Biochemist: A protein surface that mixes long, charged side chains with prolines and valines poses a chemical problem: a binder has to cover the nonpolar parts without stranding the charges. Which protein presents it here?

Structural biologist: The transcription negative regulator ChrR from a Candidatus Rokubacteria bacterium, possibly just one domain of it. All the structures and binding effects we discuss are computed predictions, not measurements.

Biochemist: The target sequence is: MATPPVSIFVEAEKVPWVERRPGVFWKTLWEDADGRHKAVLMRYDKGAVIPRHRHVGDEQIWVLEGAVGDDAGVCTAGNYARRPPGCVHTVTSPSGALVLAVISGPTEPV

The starting binder is an antibody Fv, with heavy and light variable domains: VH: EVQLQESGTELVKPGASVKISCKASGYTFTDDWVHWVKQRPEQGLEWIGYISTGYGYKKYNEKFKVKATLTADQSSSTAYMQLNSLTSEDSAVYFCKRSYDFDSIKSYWGQGTTLTVSS VL: DIELTQSPSSLSASLGGKVTITCKASQDIHDLLGWYQHKPGKGPRLLIHYASKLAPGIPSRFRGSGSGRDYSFSISNLEGGDIATYYCLQRQSPRTFGGGTKLEIK

Here is the predicted structure of the unmutated complex.
């Protein structure tokens, strides 16, 4: 008889910040076995930019502090944005940001 | 073929400044993450800092924040590091390293610039 | 800054043999450790990333292990081409290197 899965609790302060691109830092809170799905805290330093890229999978974000934006708009604290598969954009954060992201699949530069 | 070509050998006097270069060829220079590393035989390797070549974002190891200034020139596909107020402690081999992201799986190193500071 | 204490500073070994190098961090670095090979006149070459994962094109006789603060790197079946200086690098900010291990093959 298989044991049902249990809740996974993560103490975010114990997870290291890793600079994934200049001025953009991740804490990986959870990742499945094959790396297809993850939950990540993202920190954007003031003025940080993620250059033009395509989302191969889905990305959902909730902005916790500050704001991130692209050509289609700006997502401010307390708000949500979704990058459906195929979305192409450049992400900027002039004031900096802290963002929770749920990611299914990679991005690729274009 | 992707290549990073650095300055060759630099011989300078104490108190002077020098600007060493890291020229990229065989790929698009924009959006690179270019790091600089100092190598001295008895002290090993030290990370100096990086520059984002497309957007100008920079970060320095605090130890080098006054000593080094990082710049880039898109038109010539060249990253630069200027070292100021040179002393014998600055005599070293300096490497540039290009990478796209943290994992550095597609990363490239220059051959090194030998800097000698002597009177 | 996170200090990496790399041991030993030099090694001498025979062709076909095995060597082990250690790297101890001053604090938990969460497997964010790489191992590099450096030969004179060339830039460093990445061998192992994330403490234990082989970089592309690196043969499996190179091996990394460890976690937390304590990491190891080994080379099995030593070849003459392995003569080099080896460094650990922790990849947080600021990045810091171990002191290096010079490998000679007799």

How does it sit?

Structural biologist: Numbering runs sequentially along each chain, and residues marked heavy or light are the binder's. The heavy loops gather around target E19, R20, R21 and P22, a strand running into a loop, and reach out to D45, V49, P51 and P109. The light chain touches target P16 and V18. Each variant is compared with the running best, initially this design.

Biochemist: What does heavy Y50M, in CDR-H2, do?

Structural biologist: It is far inferior by the score. The tyrosine hydrogen-bonds to target E19 and rests against E19 and P22, whereas the methionine variant has no reliable pose. Methionine has neither a hydroxyl for the carboxylate nor a flat ring for the proline, and either loss could matter.

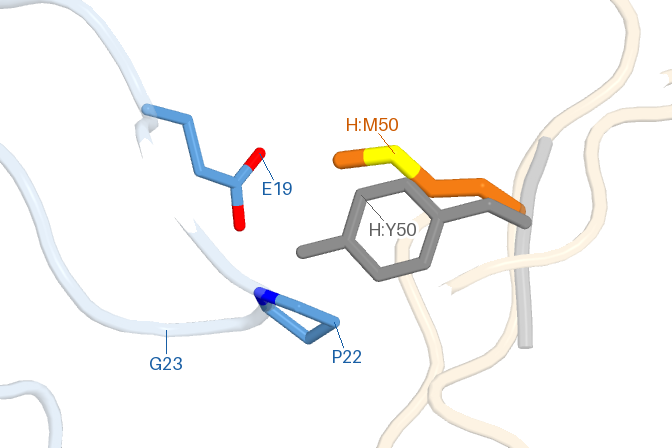
Heavy Y50M laid onto the earlier pose near target E19, P22 and G23, with the old side chain gray, the new one orange and target residues blue. In every panel, a dashed line is a polar contact in that particular model; the discussion ignores those that don't recur across predictions.

Biochemist: And light H30S, in CDR-L1?

Structural biologist: By the score, that is much inferior to the running best. The histidine lies against target P16, and with serine the complex cannot be placed confidently. Serine is probably too short to cover the proline.

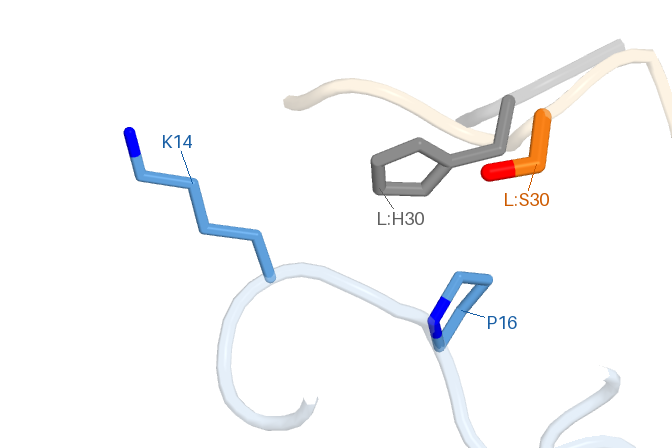
Light H30S overlaid on the earlier pose, with target K14 and P16.

Biochemist: Heavy Y100V puts a small, branched residue into CDR-H3. How does it fare?

Structural biologist: It comes out inferior by a wide margin. The tyrosine contacts target R21 and P109 and makes a backbone hydrogen bond to R21. No dependable pose emerges with valine. It could in principle keep a backbone bond, so I suspect lost reach or an altered loop shape.

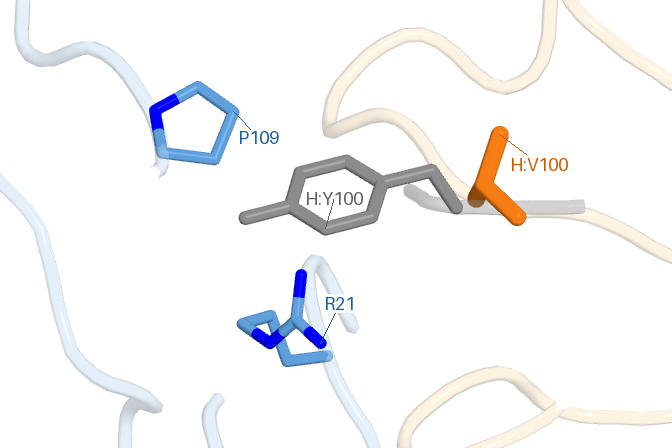
Heavy Y100V with target R21 and P109.

Biochemist: What about valine in CDR-H1, heavy W33V?

Structural biologist: The score rates it far inferior. The tryptophan spreads across target E19, R20, R21 and P22, the middle of the site, and the variant's placement is uncertain. Valine is hydrophobic too, but presumably cannot replace the broad face of an indole.

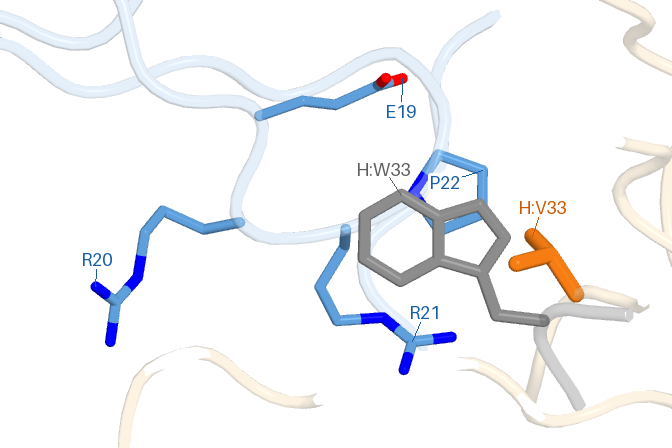
Heavy W33V on the earlier pose, beside target E19, R20, R21 and P22.

Biochemist: What happens with heavy S104Y, in CDR-H3?

Structural biologist: That variant is superior by the score and becomes the running best. The serine has no consistent target contact, while the tyrosine settles against R21 and P22. An aromatic ring suits both an arginine's flat guanidinium and a proline's ring.

The pose also shifts. Heavy F102 gains a backbone hydrogen bond to target R21 and contacts with R21 and H53, while heavy Y100 gives up its hold on R21 and P109. The benefit may therefore come from the rearrangement as well as the new ring.

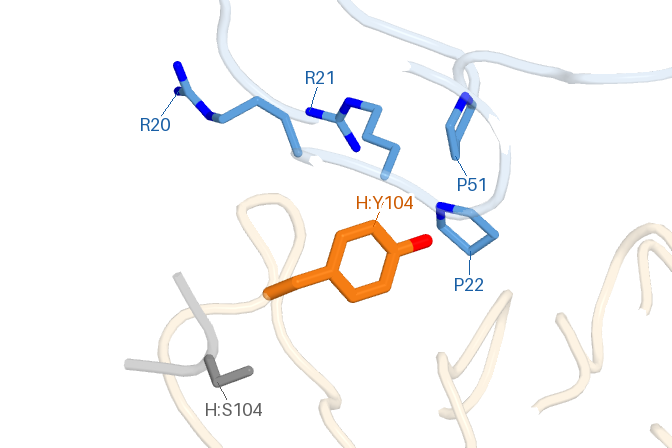
Heavy S104Y with the old binder laid onto the new pose, showing target R20, R21, P22 and P51.

Biochemist: With heavy Y104 carried forward, what does light Q92F do in CDR-L3?

Structural biologist: It is markedly inferior by the score. The glutamine makes no lasting contact with the target, yet phenylalanine leaves the complex without a trustworthy pose. The contacts don't explain this, though a bulky ring might disturb the loop.

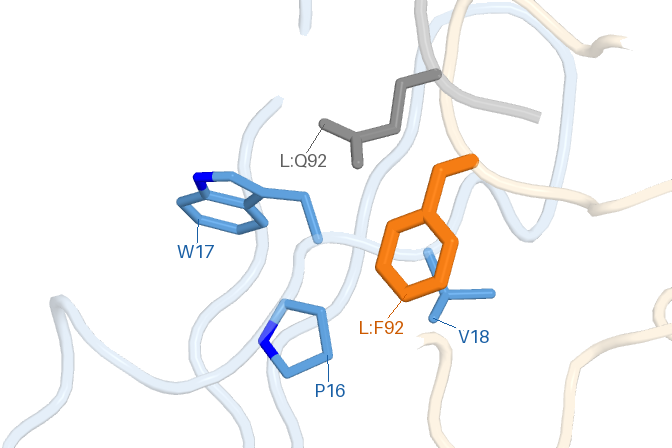
Light Q92F with target P16, W17 and V18.

Biochemist: How does heavy Y55L, in CDR-H2, compare?

Structural biologist: Far inferior, by the score. The tyrosine leans on target V49 and P51, and the leucine variant finds no convincing pose. Leucine looks reasonable for such a nonpolar patch, so the tyrosine's length, flatness or hydroxyl seems to count beyond simple hydrophobicity.

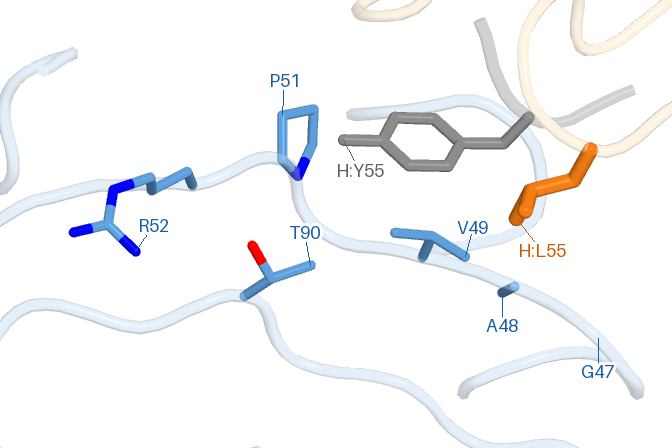
Heavy Y55L overlaid on the earlier pose, with target G47, A48, V49, P51, R52 and T90.

Biochemist: And light R91Y, in CDR-L3?

Structural biologist: The score puts it far below the running best. The arginine only grazes target V18 and E19, and with tyrosine no pose is well supported. Positive charge near E19 may help, or the arginine may brace neighboring loops, but so faint a contact cannot settle the cause.

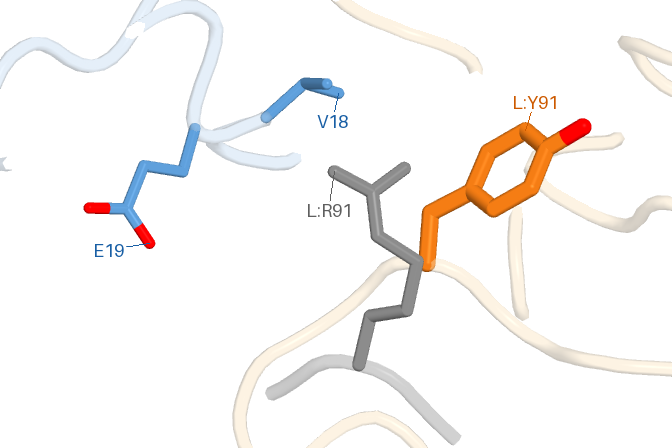
Light R91Y beside target V18 and E19.

Biochemist: Proline has a ring of its own. What is the result of light H30P?

Structural biologist: It proves greatly inferior by the score. The histidine's contact with target P16 gives way to an uncertain complex, as with serine. Neither replacement has a projecting aromatic ring, which suggests that this is what covers P16. Proline may also constrain the loop.

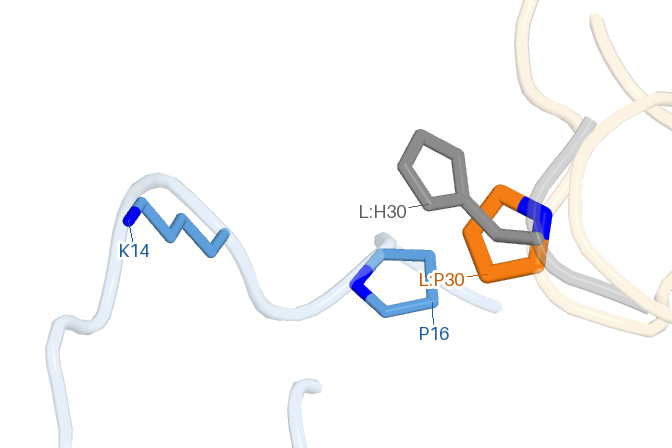
Light H30P on the earlier pose, near target K14 and P16.

Biochemist: Heavy W33E introduces a negative charge. How does that do?

Structural biologist: By the score it is far inferior. The tryptophan's cover over target E19 through P22 is removed, and no reliable pose results. Glutamate might seem a partner for R20 or R21, but E19 is close too. Since neutral valine also fares badly, the missing indole is the simplest shared explanation.

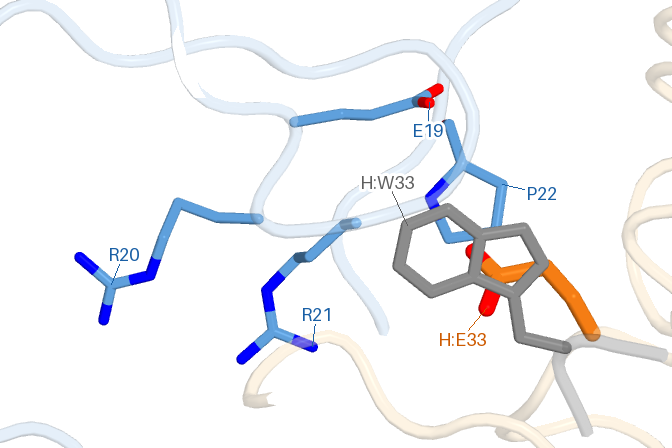
Heavy W33E laid onto the earlier pose, with target E19, R20, R21 and P22.

Biochemist: What about an acid in CDR-H3, heavy Y104D?

Structural biologist: That is inferior by a large margin. The tyrosine lies against target R21 and P22, and the aspartate variant cannot be placed with confidence. Aspartate could in principle pair with the arginine, but it is short and offers the proline little nonpolar surface.

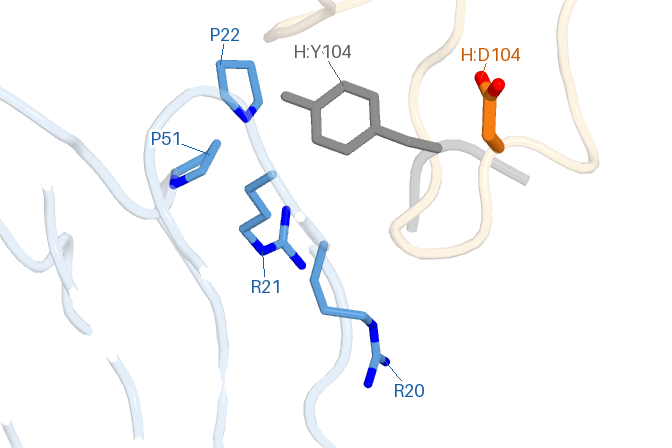
Heavy Y104D overlaid on the earlier pose, with target R20, R21, P22 and P51.

Biochemist: Heavy S52T adds a single methyl group in CDR-H2. What follows?

Structural biologist: The score rates it superior, so it joins heavy Y104 in the running best. Threonine touches target P22 just as serine does. The difference appears at heavy Y57, which gains contact with target G47 and A48 and loses its hydrogen bond and packing with D45. The methyl may fit more snugly by the proline or nudge the loop, though the contacts don't establish why the trade helps.

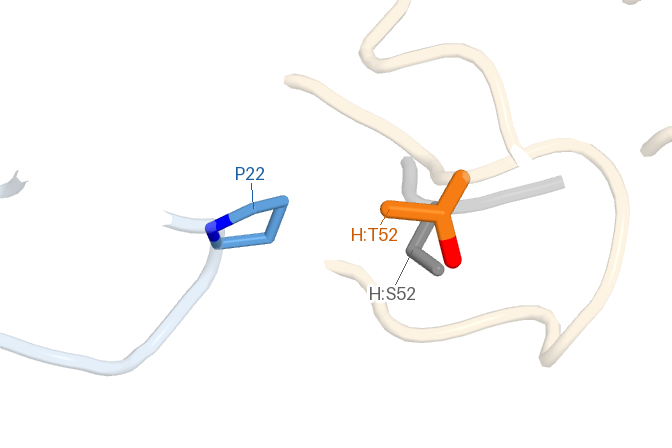
Heavy S52T beside target P22.

Biochemist: On that background, how does heavy F102D, in CDR-H3, fare?

Structural biologist: It is far inferior by the score. The phenylalanine touches target R21, P51, H53, T107, E108 and P109, with a backbone hydrogen bond to R21. In a shifted pose, aspartate instead engages R20 through packing, a salt bridge and a backbone-to-backbone hydrogen bond.

Heavy Y100 regains target P109, but heavy Y55 loses P51, and two salt bridges in the running best disappear: heavy K59 with target D45, and heavy D103 with target R21. One new ion pair apparently cannot repay all that.

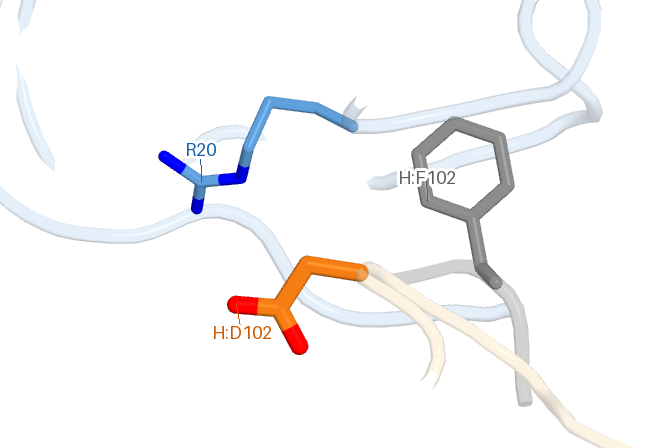
Heavy F102D with the old binder laid onto the new pose, showing target R20.

Biochemist: What does heavy Y104A give?

Structural biologist: A variant much inferior by the score. The ring that meets target R21 and P22 is cut back to a methyl, and the pose becomes unreliable. That fits a role for the ring even with heavy T52 present.

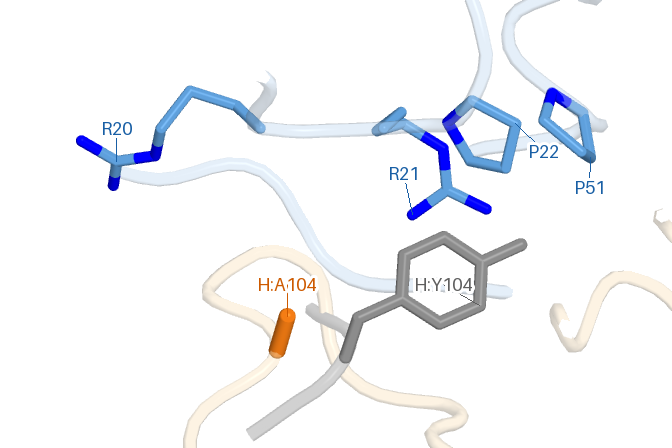
Heavy Y104A with target R20, R21, P22 and P51.

Biochemist: And a larger aliphatic residue, heavy Y104I?

Structural biologist: By the score, it is far inferior as well. Again the tyrosine's contacts with target R21 and P22 give way to no dependable pose. Tyrosine outranks serine, aspartate, alanine and isoleucine here, so I infer that its long, flat side chain matters. The contacts don't explain why the starting serine supports a pose when the other three do not.

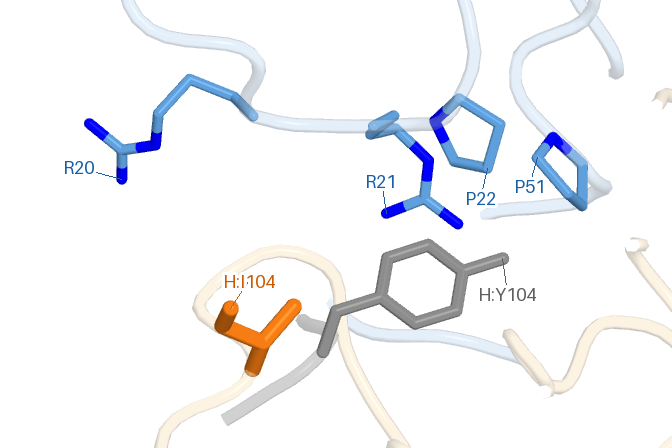
Heavy Y104I with target R20, R21, P22 and P51.

Biochemist: Which design is best overall?

Structural biologist: The one carrying heavy S104Y and heavy S52T. It is far superior to the start by the score, although its predicted interface is only moderately confident. Its sequence is: VH: EVQLQESGTELVKPGASVKISCKASGYTFTDDWVHWVKQRPEQGLEWIGYITTGYGYKKYNEKFKVKATLTADQSSSTAYMQLNSLTSEDSAVYFCKRSYDFDYIKSYWGQGTTLTVSS VL: DIELTQSPSSLSASLGGKVTITCKASQDIHDLLGWYQHKPGKGPRLLIHYASKLAPGIPSRFRGSGSGRDYSFSISNLEGGDIATYYCLQRQSPRTFGGGTKLEIK

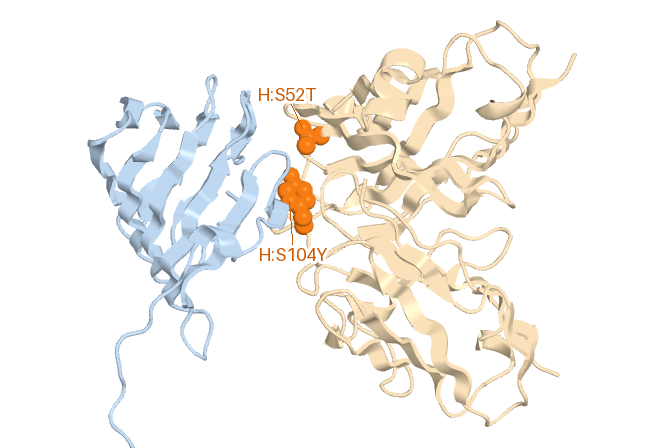
The whole final complex, with the target pale blue, the binder pale orange and side chains that differ from the start as orange spheres.

Biochemist: So what does this target want from a binder?

Structural biologist: The predictions favor aromatic cover over target E19 through P22: tryptophan at heavy 33 and tyrosines at heavy 50 and 104, with threonine at heavy 52 beside P22. Around that center, they favor heavy F102 reaching from target R21 to H53 and P109, heavy Y55 on V49 and P51, and light H30 on P16.

The modelled salt bridges pair heavy D103 with target R21, heavy K59 with D45, and light R95 with E19, though no variant tests those binder positions directly. The predictions argue against trading the contacting rings for small, aliphatic or acidic side chains, even near the target's arginines, and against the aromatic replacements at light R91 and Q92, however little those residues touch the target.